Mutating a nanobody against a uroporphyrinogen decarboxylase family protein

The surface this nanobody covered was made of two helical stretches and their adjoining loops, on a uroporphyrinogen decarboxylase family protein from Eubacterium callanderi. Nobody measured binding here: all the structures and outcomes came from a structure prediction model.

Target sequence: MPWPQPLDTLSDQLRSFSGISKDIRRCPDKVIAACEALLPVCLKAGVNPASSRYNRTFIPLHMAPYMREKDFLKFYWPTFKAYVEGLNAAGAGANLFVEEDWSRYLDYLNELPENTLMVFEYGDPKEIKAKVGSRHIVSGLYPIGLLKSGTEQACIDKAKELIDIFAPDGGYIFGFDKAILRLNDINPANLKAVFNFVHEYGIY

Starting nanobody: DVQLQESGGGLVQAGGSLRLSCAASGSVDDFLIMGWWRQAPGKEREFVARITSDGDTYLADSVKGRFTISIDSAENTLALQMNRLKPEDTAVYYCFAFDSRSYWGQGTQVTVSS

Predicted structure:
């Protein structure tokens, strides 16, 4: 079962994003205390018996792109980092779904324990490779919208572009920017062409 | 500042048993997670076992069925009971604890001879 990190849990399940945005200004110490109180709850859920180095804990990341760096460092990062570190120390791995634009926070993501899986929805592939690619496992970024509206060659060219950027030195898993919820949301011929290309081109 | 100290390591024949202990300067009941990692010569540090504050345990596949992890609140220690030891269990064993920060012991050597 997915379990967000402490501030995202507070926002998603208790206060809403709008509420947290106000709380950061009005009662910052209460927000910090709430995240600290939520950390053990997140950890207990994340290190349950199904968690291991083979079954990474899925962590959706929501609020950070909408925060100023100063607020991210004060309210989001400390307990998020502690959560991933606790999972790692307990022998579990993290699988981060990095929603939206985290470009300005890539250096912080790189500080997380080695071999954290990071599935990106958005970002410049070369920048992501440069900042986190040597220490962590990167996936995502392939736009599923291209599978619906693109030509087969355009779909293959995009796959080749991403593989050429990420595959050198390892630590890359080919993947999409979003879940494919229905086959009608994509052209199946394009999907087949991309999978055939990826198998032939040889991902390492 | 929390300090962890391992004991109980040593030399043992294959098939034998050892019990490792980890003493904490604070109460073992205050940690969310405690556990053990090990590092064999020339290899990366490897997870062995963890126990959560509610008593749930998890052991790595390589030691499952042979090792048992437990907390003794009366003695304020974390323990690792290691049975049916194999030469590949030879390593420095590290205790760890986590409350929102990670704490690591200095390690204790376990050597399993053929």
């Amino acid at each position: 079962m997915p379990w967000p990190q402490p501030l995202d849990t507070l926002s998603d399940q208790l206060r809403s994003f709008s509420g947290i945005s106000k709380d950061i200004r009005r009662c910052p110490d209460k927000v910090i205390a709430a995240c600290e109180a939520l950390l053990p709850v997140c950890l207990k859920a994340g290190v349950n018996p199904a968690s291991s180095r083979y079954n990474r804990t899925f962590i959706p990341l929501h609020m950070a792109p909408y925060m100023r760096e100063k607020d991210f460092l004060k309210f989001y990062w400390p307990t998020f980092k502690a959560y991933v570190e606790g999972l790692n120390a307990a022998g579990a791995g993290a699988n981060l779904f990095v929603e939206e634009d985290w470009s300005r926070y890539l250096d912080y993501l790189n500080e997380l324990p080695e071999n954290t899986l990071m599935v990106f929805e958005y970002g410049d592939p070369k920048e992501i490779k440069a900042k986190v690619g040597s220490r962590h496992i990167v996936s995502g970024l392939y736009p599923i919208g291209l599978l619906k509206s693109g030509t087969e060659q355009a779909c293959i060219d995009k796959a080749k572009e991403l593989i050429d950027i990420f595959a050198p030195d390892g630590g890359y898993i080919f993947g999409f920017d979003k879940a494919i919820l229905r086959l009608n949301d994509i052209n199946p011929a394009n999907l087949k062409a991309v999978f055939n290309f990826v198998h032939e081109y040889g991902i390492y | 500042d929390v300090q962890l100290q391992e004991s109980g390591g040593g030399l043992v024949q294959a098939g034998g048993s050892l019990r490792l202990s980890c003493a904490a300067s604070g109460s073992v009941d205050d940690f969310l997670i405690m556990g053990w990692w090990r590092q064999a010569p020339g290899k990366e540090r490897e997870f062995v076992a963890r126990i959560t504050s509610d008593g749930d345990t998890y052991l790595a596949d390589s030691v499952k069925g042979r090792f048992t992890i437990s907390i003794d609140s009366a003695e304020n220690t974390l323990a690792l009971q290691m049975n049916r030891l194999k030469p590949e269990d030879t390593a420095v064993y590290y205790c760890f604890a986590f409350d929102s920060r990670s704490y690591w012991g200095q390690g204790t050597q376990v050597t399993v001879s053929s």

Numbering runs sequentially along each chain, without an antibody scheme. At the start, the nanobody's CDR1 loop set Leu32 against the target's Pro40, and Ile33 against its Gly86 and Ala90. From CDR2, Arg50 hydrogen bonded to the target's backbone and Asp54 paired with its Lys44. From CDR3, Phe96 and Phe98 lay across the helices, while framework residues Trp37 and Phe47 covered the target's Ala89 to Gly91. A script chose the mutations, and each mutant was built on and compared with the baseline, the best design up to that point.

The first mutant, Ser100 to Ile in CDR3, was predicted to be affinity-neutral. Serine had only grazed the target's Leu39 and Ala82, whereas isoleucine settled against Leu39. Meanwhile, the nanobody's Arg50 lost its contact with the target's Val47 and its hydrogen bonds to the backbone of Asn48 and Ala90. The gain and the losses may have cancelled, and the baseline stayed as it was.

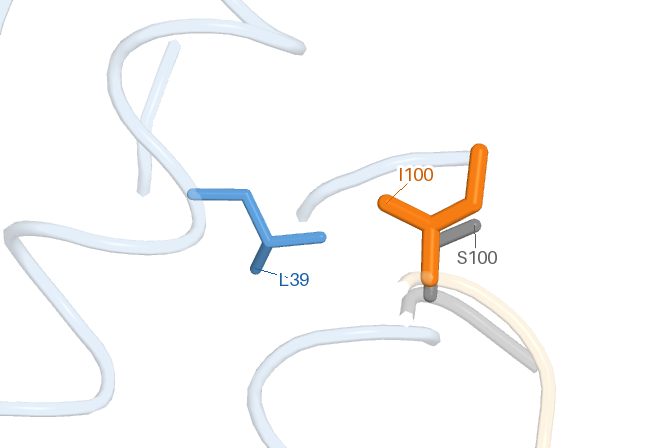
Ser100 to Ile beside the target's Leu39, with the old side chain in gray, the new one in orange and target residues in blue. These views use one predicted model apiece and draw its polar contacts as dashes; the text follows the consensus of the predictions, so the two can differ.

Leu32 to Ala in CDR1, together with Asp54 to Asn in CDR2, was computed to be neutral for binding. Position 32 traded the target's Pro40 for Lys44, and the uncharged asparagine gave up the salt bridge to that lysine. Elsewhere, the nanobody's Ile33 reached the target's Val47 and Arg50 bonded to the backbone of Ser51, though the nanobody's Glu44 drew near the target's like-charged Glu114. Neither original side chain looked essential, and neither mutation was kept.

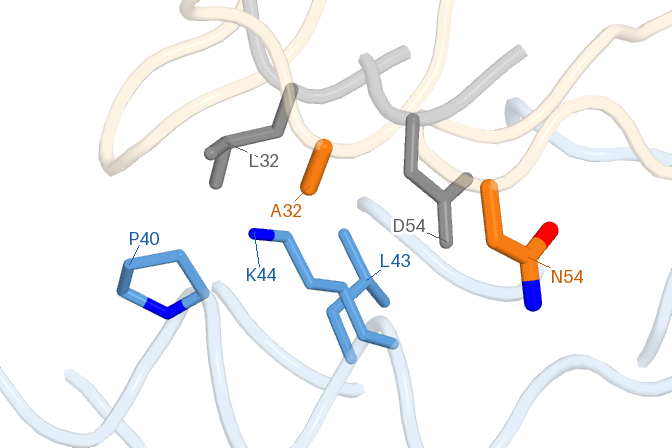
Leu32 to Ala and Asp54 to Asn, with the target's Pro40, Leu43 and Lys44.

With Phe98 to Tyr, the nanobody was predicted to grip the target worse. Phenylalanine had rested on the target's Leu43, Ala82, Glu85 and Gly86, and the mutant could not be placed reliably enough to read new contacts. Tyrosine adds only a hydroxyl, so this mostly nonpolar spot may have lacked either the room or a hydrogen-bonding partner for it. Phe98 stayed.

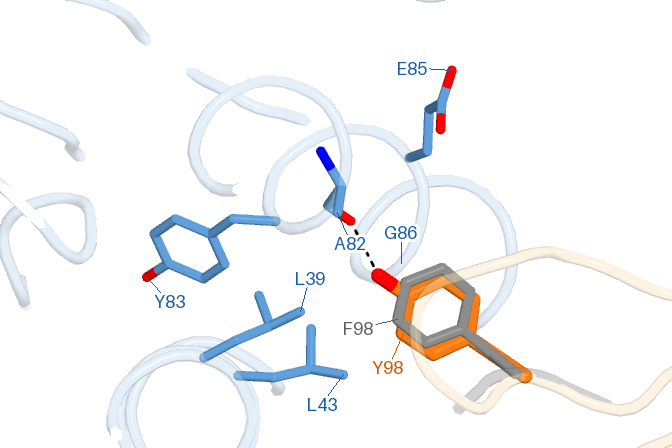
Phe98 to Tyr among the target's Leu39, Leu43, Ala82, Tyr83, Glu85 and Gly86.

Following Leu32 to Gly, the nanobody was expected to bind about as tightly as the baseline. Removing the side chain ended the contact with the target's Pro40. The nanobody's Ile33 picked up the target's Val47, and Phe98 exchanged Glu85 for Leu39. As with alanine, the interface seemed able to rearrange around the gap, suggesting that Leu32 contributed little. The baseline did not change.

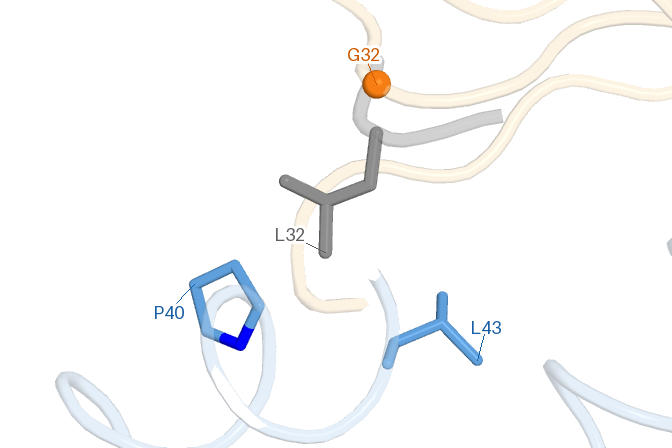
Leu32 to Gly, with the target's Pro40 and Leu43.

The mutant combining Ser53 to Asp in CDR2 with Ser100 to Arg in CDR3 was classed as affinity-enhancing in the prediction. Neither serine had made firm contact. Now Asp53 formed a salt bridge with the target's Lys44, and Arg100 lay along its Glu36 and formed another. The nanobody's Tyr58 also met the target's Pro49. Both new charges complemented the same target helix, although this mutant alone could not divide the credit. It became the baseline.

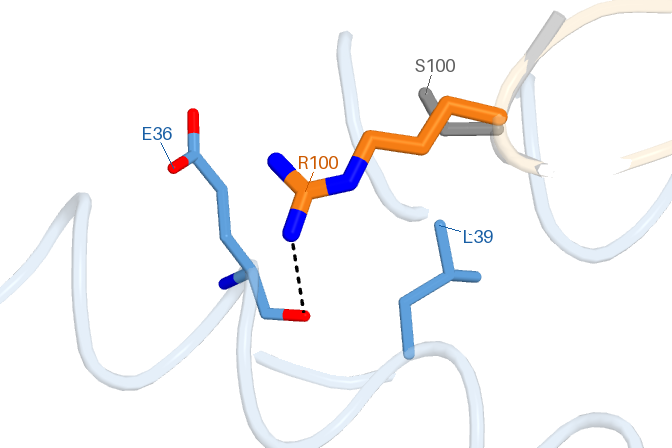
Ser100 to Arg, with the target's Glu36 and Leu39.

Asp53 to Met drew a computed verdict of destabilizing for binding. The salt bridge to the target's Lys44 disappeared, and methionine found nothing lasting in its place. A new contact between the nanobody's Trp37 and the target's Gly91 did not compensate. This suggested that the negative charge at position 53 was useful in itself, and Asp53 was retained.

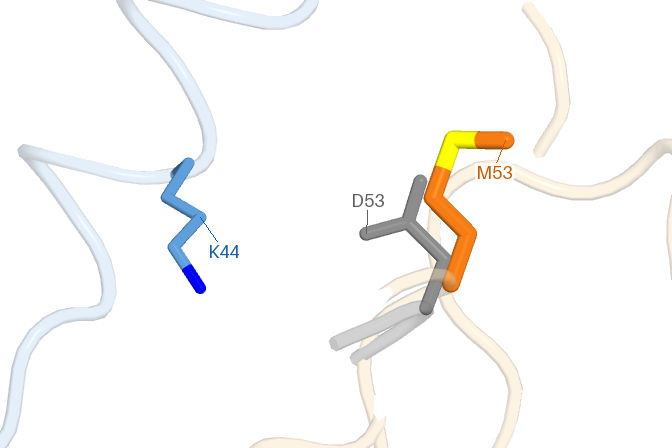
Asp53 to Met near the target's Lys44.

With Ile33 to Phe and Arg100 to Lys, the modelled grip was about the same. Isoleucine had been touching the target's Leu43 and Ala90, while phenylalanine lay on Gly86 and Ala90. Lysine preserved the salt bridge to the target's Glu36, with less side-chain contact than arginine. Each mutation conserved the basic chemistry, hydrophobic at 33 and positive at 100, which probably explained the tie. The baseline stood.

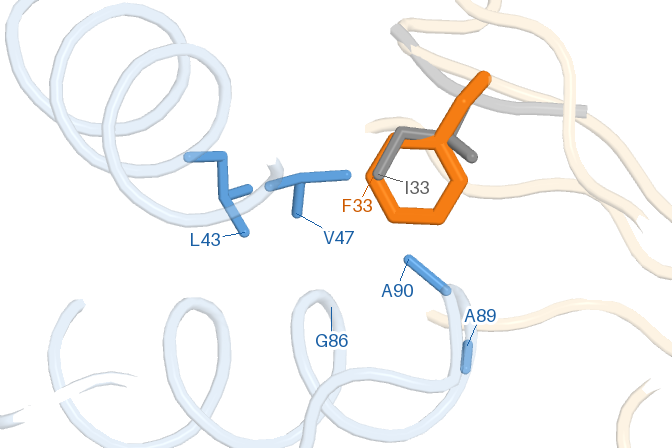
Ile33 to Phe, with the target's Leu43, Val47, Gly86, Ala89 and Ala90.

Following Ile33 to Ser and Phe96 to Tyr, the nanobody was predicted to bind far less tightly. The original residues had covered the target's Leu43 and Ala90, and its Ala89, respectively, but the mutant had no dependable binding position. Both mutations brought hydroxyls to a nonpolar surface, and serine also removed bulk. Either could have been responsible, and both were dropped.

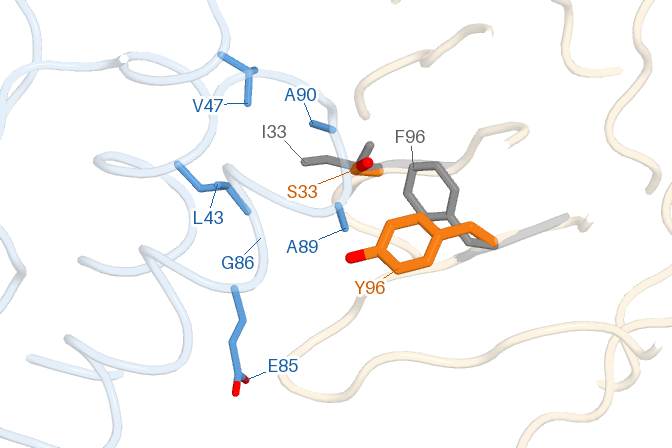
Ile33 to Ser and Phe96 to Tyr, laid onto the earlier design's pose, with the target's Leu43, Val47, Glu85, Gly86, Ala89 and Ala90.

Ile33 to Asn, on its own, was predicted to be strongly affinity-reducing. Again the model could not settle on a placement. Asparagine is close to isoleucine in size, but its amide needs hydrogen bonds that the side chains of the target's Leu43 and Ala90 cannot supply. Position 33 therefore seemed to need a hydrophobic residue, and serine alone might have explained the previous result. Ile33 stayed.

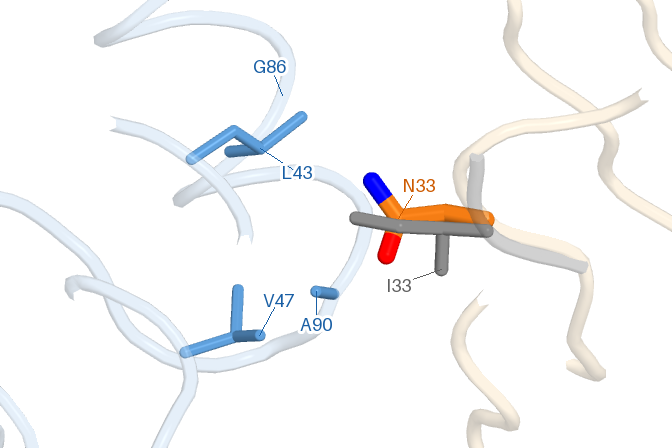
Ile33 to Asn, laid onto the earlier design's pose, with the target's Leu43, Val47, Gly86 and Ala90.

Arg100 to Gln came out as destabilizing for binding in the model. Glutamine leaned on the target's Leu39 and lost both the close contact and the salt bridge with Glu36. A long polar side chain was evidently not enough. Since the lysine-containing mutant had held level, positive charge was the likely missing ingredient, and the baseline kept its arginine.

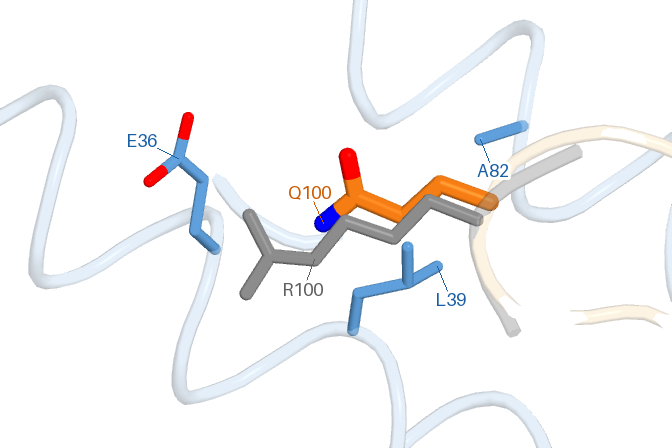
Arg100 to Gln, with the target's Glu36, Leu39 and Ala82.

With Ser102 to Thr in CDR3, the nanobody was predicted to grip the target better. Serine had just brushed the target's Ala89, and threonine brushed both Ala89 and Glu85. Such faint contacts did not really explain the improvement, though a branched side chain might have steadied the loop. Thr102 was carried into the new baseline.

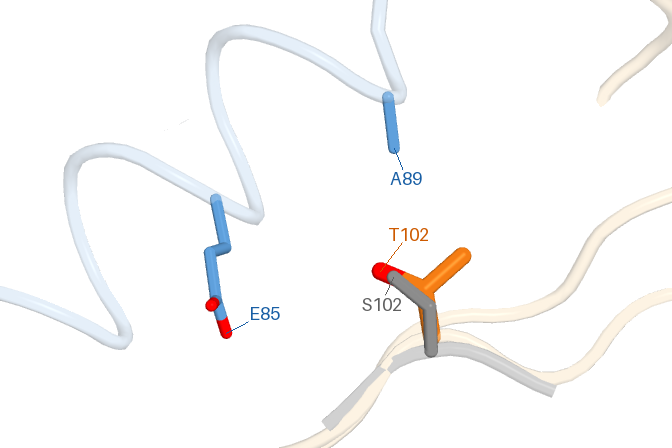
Ser102 to Thr, with the target's Glu85 and Ala89.

Following Phe98 to Val, the nanobody was expected to bind more tightly. Valine kept the contacts with the target's Leu43 and Gly86 but let go of Ala82 and Glu85. Its neighbors adjusted: the nanobody's Leu32 reached Leu43, Ile33 moved from Leu43 to Val47, and Arg50 switched a backbone hydrogen bond from the target's Val47 to Asn48. Taken with the tyrosine result, this suggested a tight spot where a compact hydrophobic residue let the surrounding loops seat better. This mutant became the baseline.

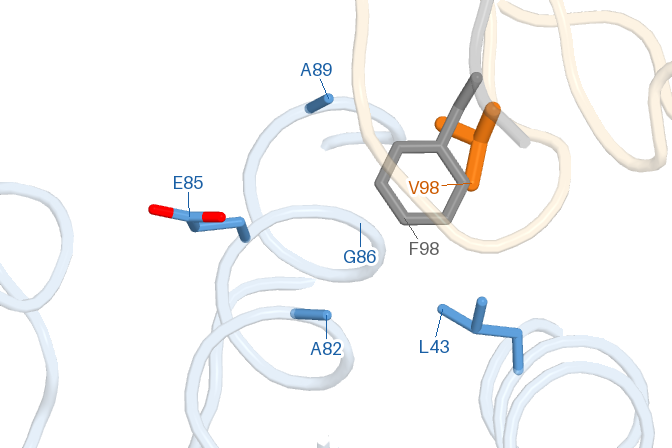
Phe98 to Val, with the target's Leu43, Ala82, Glu85, Gly86 and Ala89.

Phe96 to Ala was classed as affinity-neutral by the model. The ring had covered the target's Ala89 and Ala90, whereas alanine only skimmed Ala89, and the nanobody's Trp37 gained a contact with the target's Asn88. Despite its place in the interface, the ring appeared dispensable, perhaps because Trp37 also covered Ala89. With no gain, the mutation was not kept.

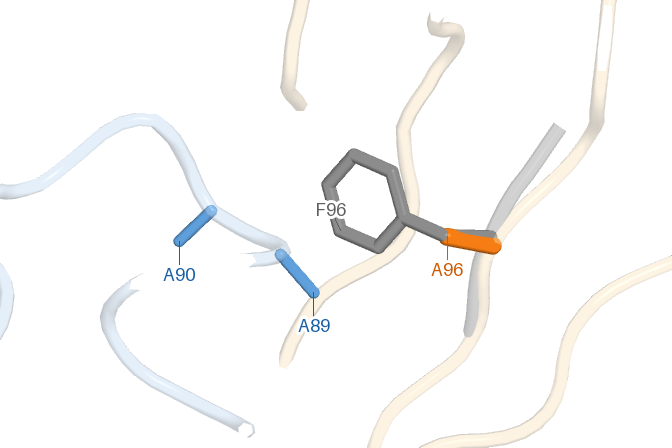
Phe96 to Ala, with the target's Ala89 and Ala90.

Tyr58 to Asp in CDR2, paired with Arg100 to Phe, was computed to be destabilizing for binding. Aspartate lost tyrosine's contact with the target's Ser52. Phenylalanine lay against the target's Glu36, Leu39 and Pro40 but could not replace arginine's salt bridge. The nanobody's Arg50 also lost its bonds to the backbone of the target's Asn48 and Ser51, gaining one to Val47. The loss of charge at 100 echoed the glutamine mutant, but the blame could not be separated, and both mutations were discarded.

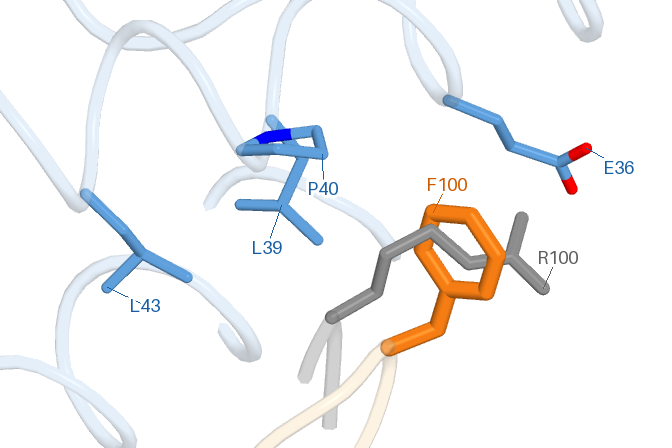
Arg100 to Phe, with the target's Glu36, Leu39, Pro40 and Leu43.

With Thr52 to Val in CDR2, the predicted grip was about the same. Threonine had been in glancing contact with the target's Val47, while the similarly shaped valine rested against Lys44. The nanobody's Asp54 lost its salt bridge to that lysine, so a nonpolar gain may have offset a polar loss. The baseline was unchanged.

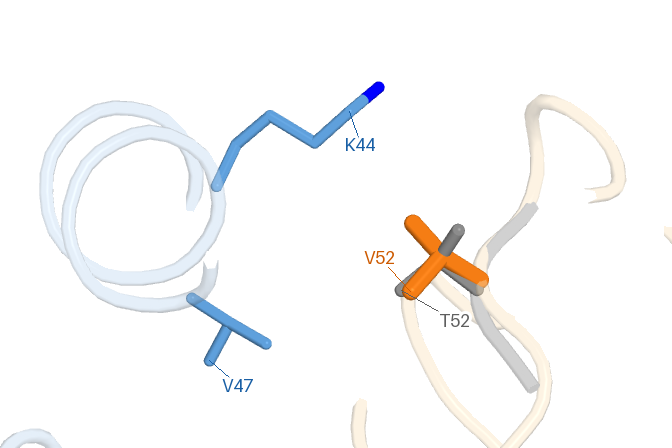
Thr52 to Val, with the target's Lys44 and Val47.

Following Arg50 to Tyr, the nanobody was predicted to bind far less tightly. Arginine had hydrogen bonded to the backbone of the target's Asn48, Ser51 and Ala90. Tyrosine still touched Val47 and Ala90 but bonded only to the backbone of Val47. The nanobody's Ile33 also lost the target's Ala90, and Val98 lost Leu43, despite some new contacts elsewhere. A rigid ring with one hydroxyl probably could not replace a flexible side chain able to donate hydrogen bonds in several directions. Arg50 stayed.

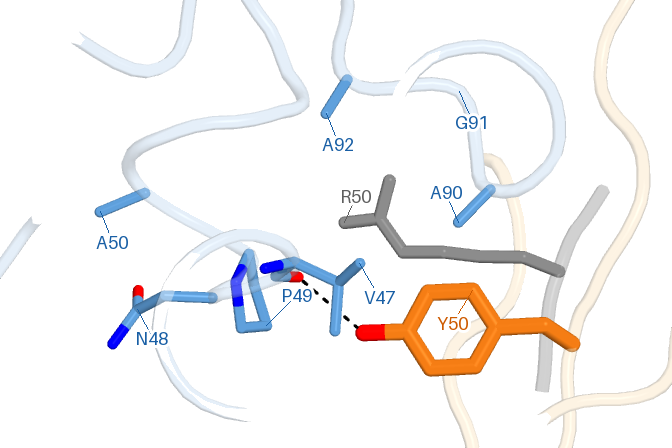
Arg50 to Tyr, with the target's Val47 to Ala50 and Ala90 to Ala92.

Asp53 to Glu was predicted to be affinity-neutral. The longer side chain made the same salt bridge with the target's Lys44. Set beside the methionine mutant, this suggested that charge mattered more than length here. The baseline kept Asp53.

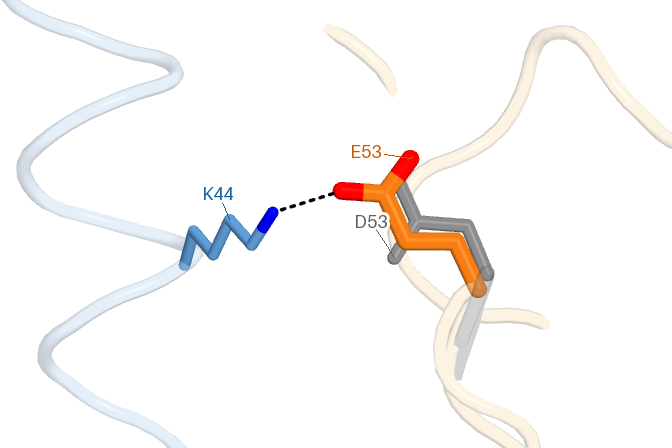
Asp53 to Glu, with the target's Lys44.

The best design overall carried Ser53 to Asp, Phe98 to Val, Ser100 to Arg and Ser102 to Thr. It was predicted to bind far better than the starting nanobody, with a confidently modelled interface. In that model, the nanobody's Arg101 joined Arg100 in pairing with the target's Glu36, and Thr102 hydrogen bonded to the backbone of the target's Gly86.

Final nanobody: DVQLQESGGGLVQAGGSLRLSCAASGSVDDFLIMGWWRQAPGKEREFVARITDDGDTYLADSVKGRFTISIDSAENTLALQMNRLKPEDTAVYYCFAVDRRTYWGQGTQVTVSS

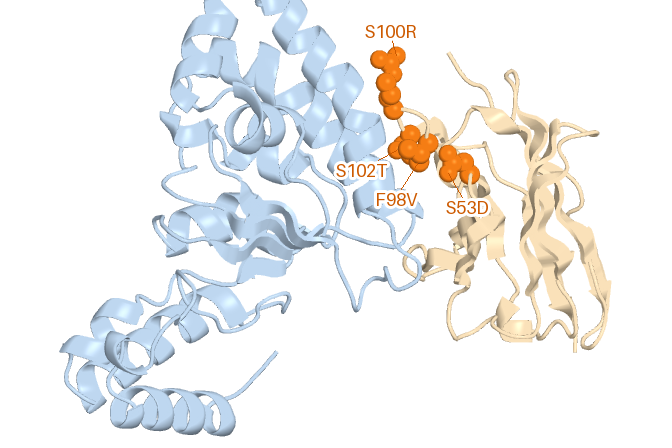
The whole final complex, with the target in pale blue, the nanobody in pale orange and the side chains that differ from the start as orange spheres.

For this target, the predictions favored a hydrophobic center flanked by matched charges. On the nanobody, that meant a hydrophobic residue at 33 and a compact one, valine, at 98, covering the target's Leu43, Val47, Gly86 and Ala90. It meant arginine at 50 to bond with the target's backbone, an acid at 53 facing Lys44, and a positive residue at 100 facing Glu36. Threonine was preferred to serine at 102, for unclear reasons. Positions 32, 52, 54 and 96 tolerated at least some change, while framework Trp37 and Phe47 stayed in contact but were never tested. The predictions argued against polar residues at 33, tyrosine at 50 or 98, and giving up the charge at 53 or 100.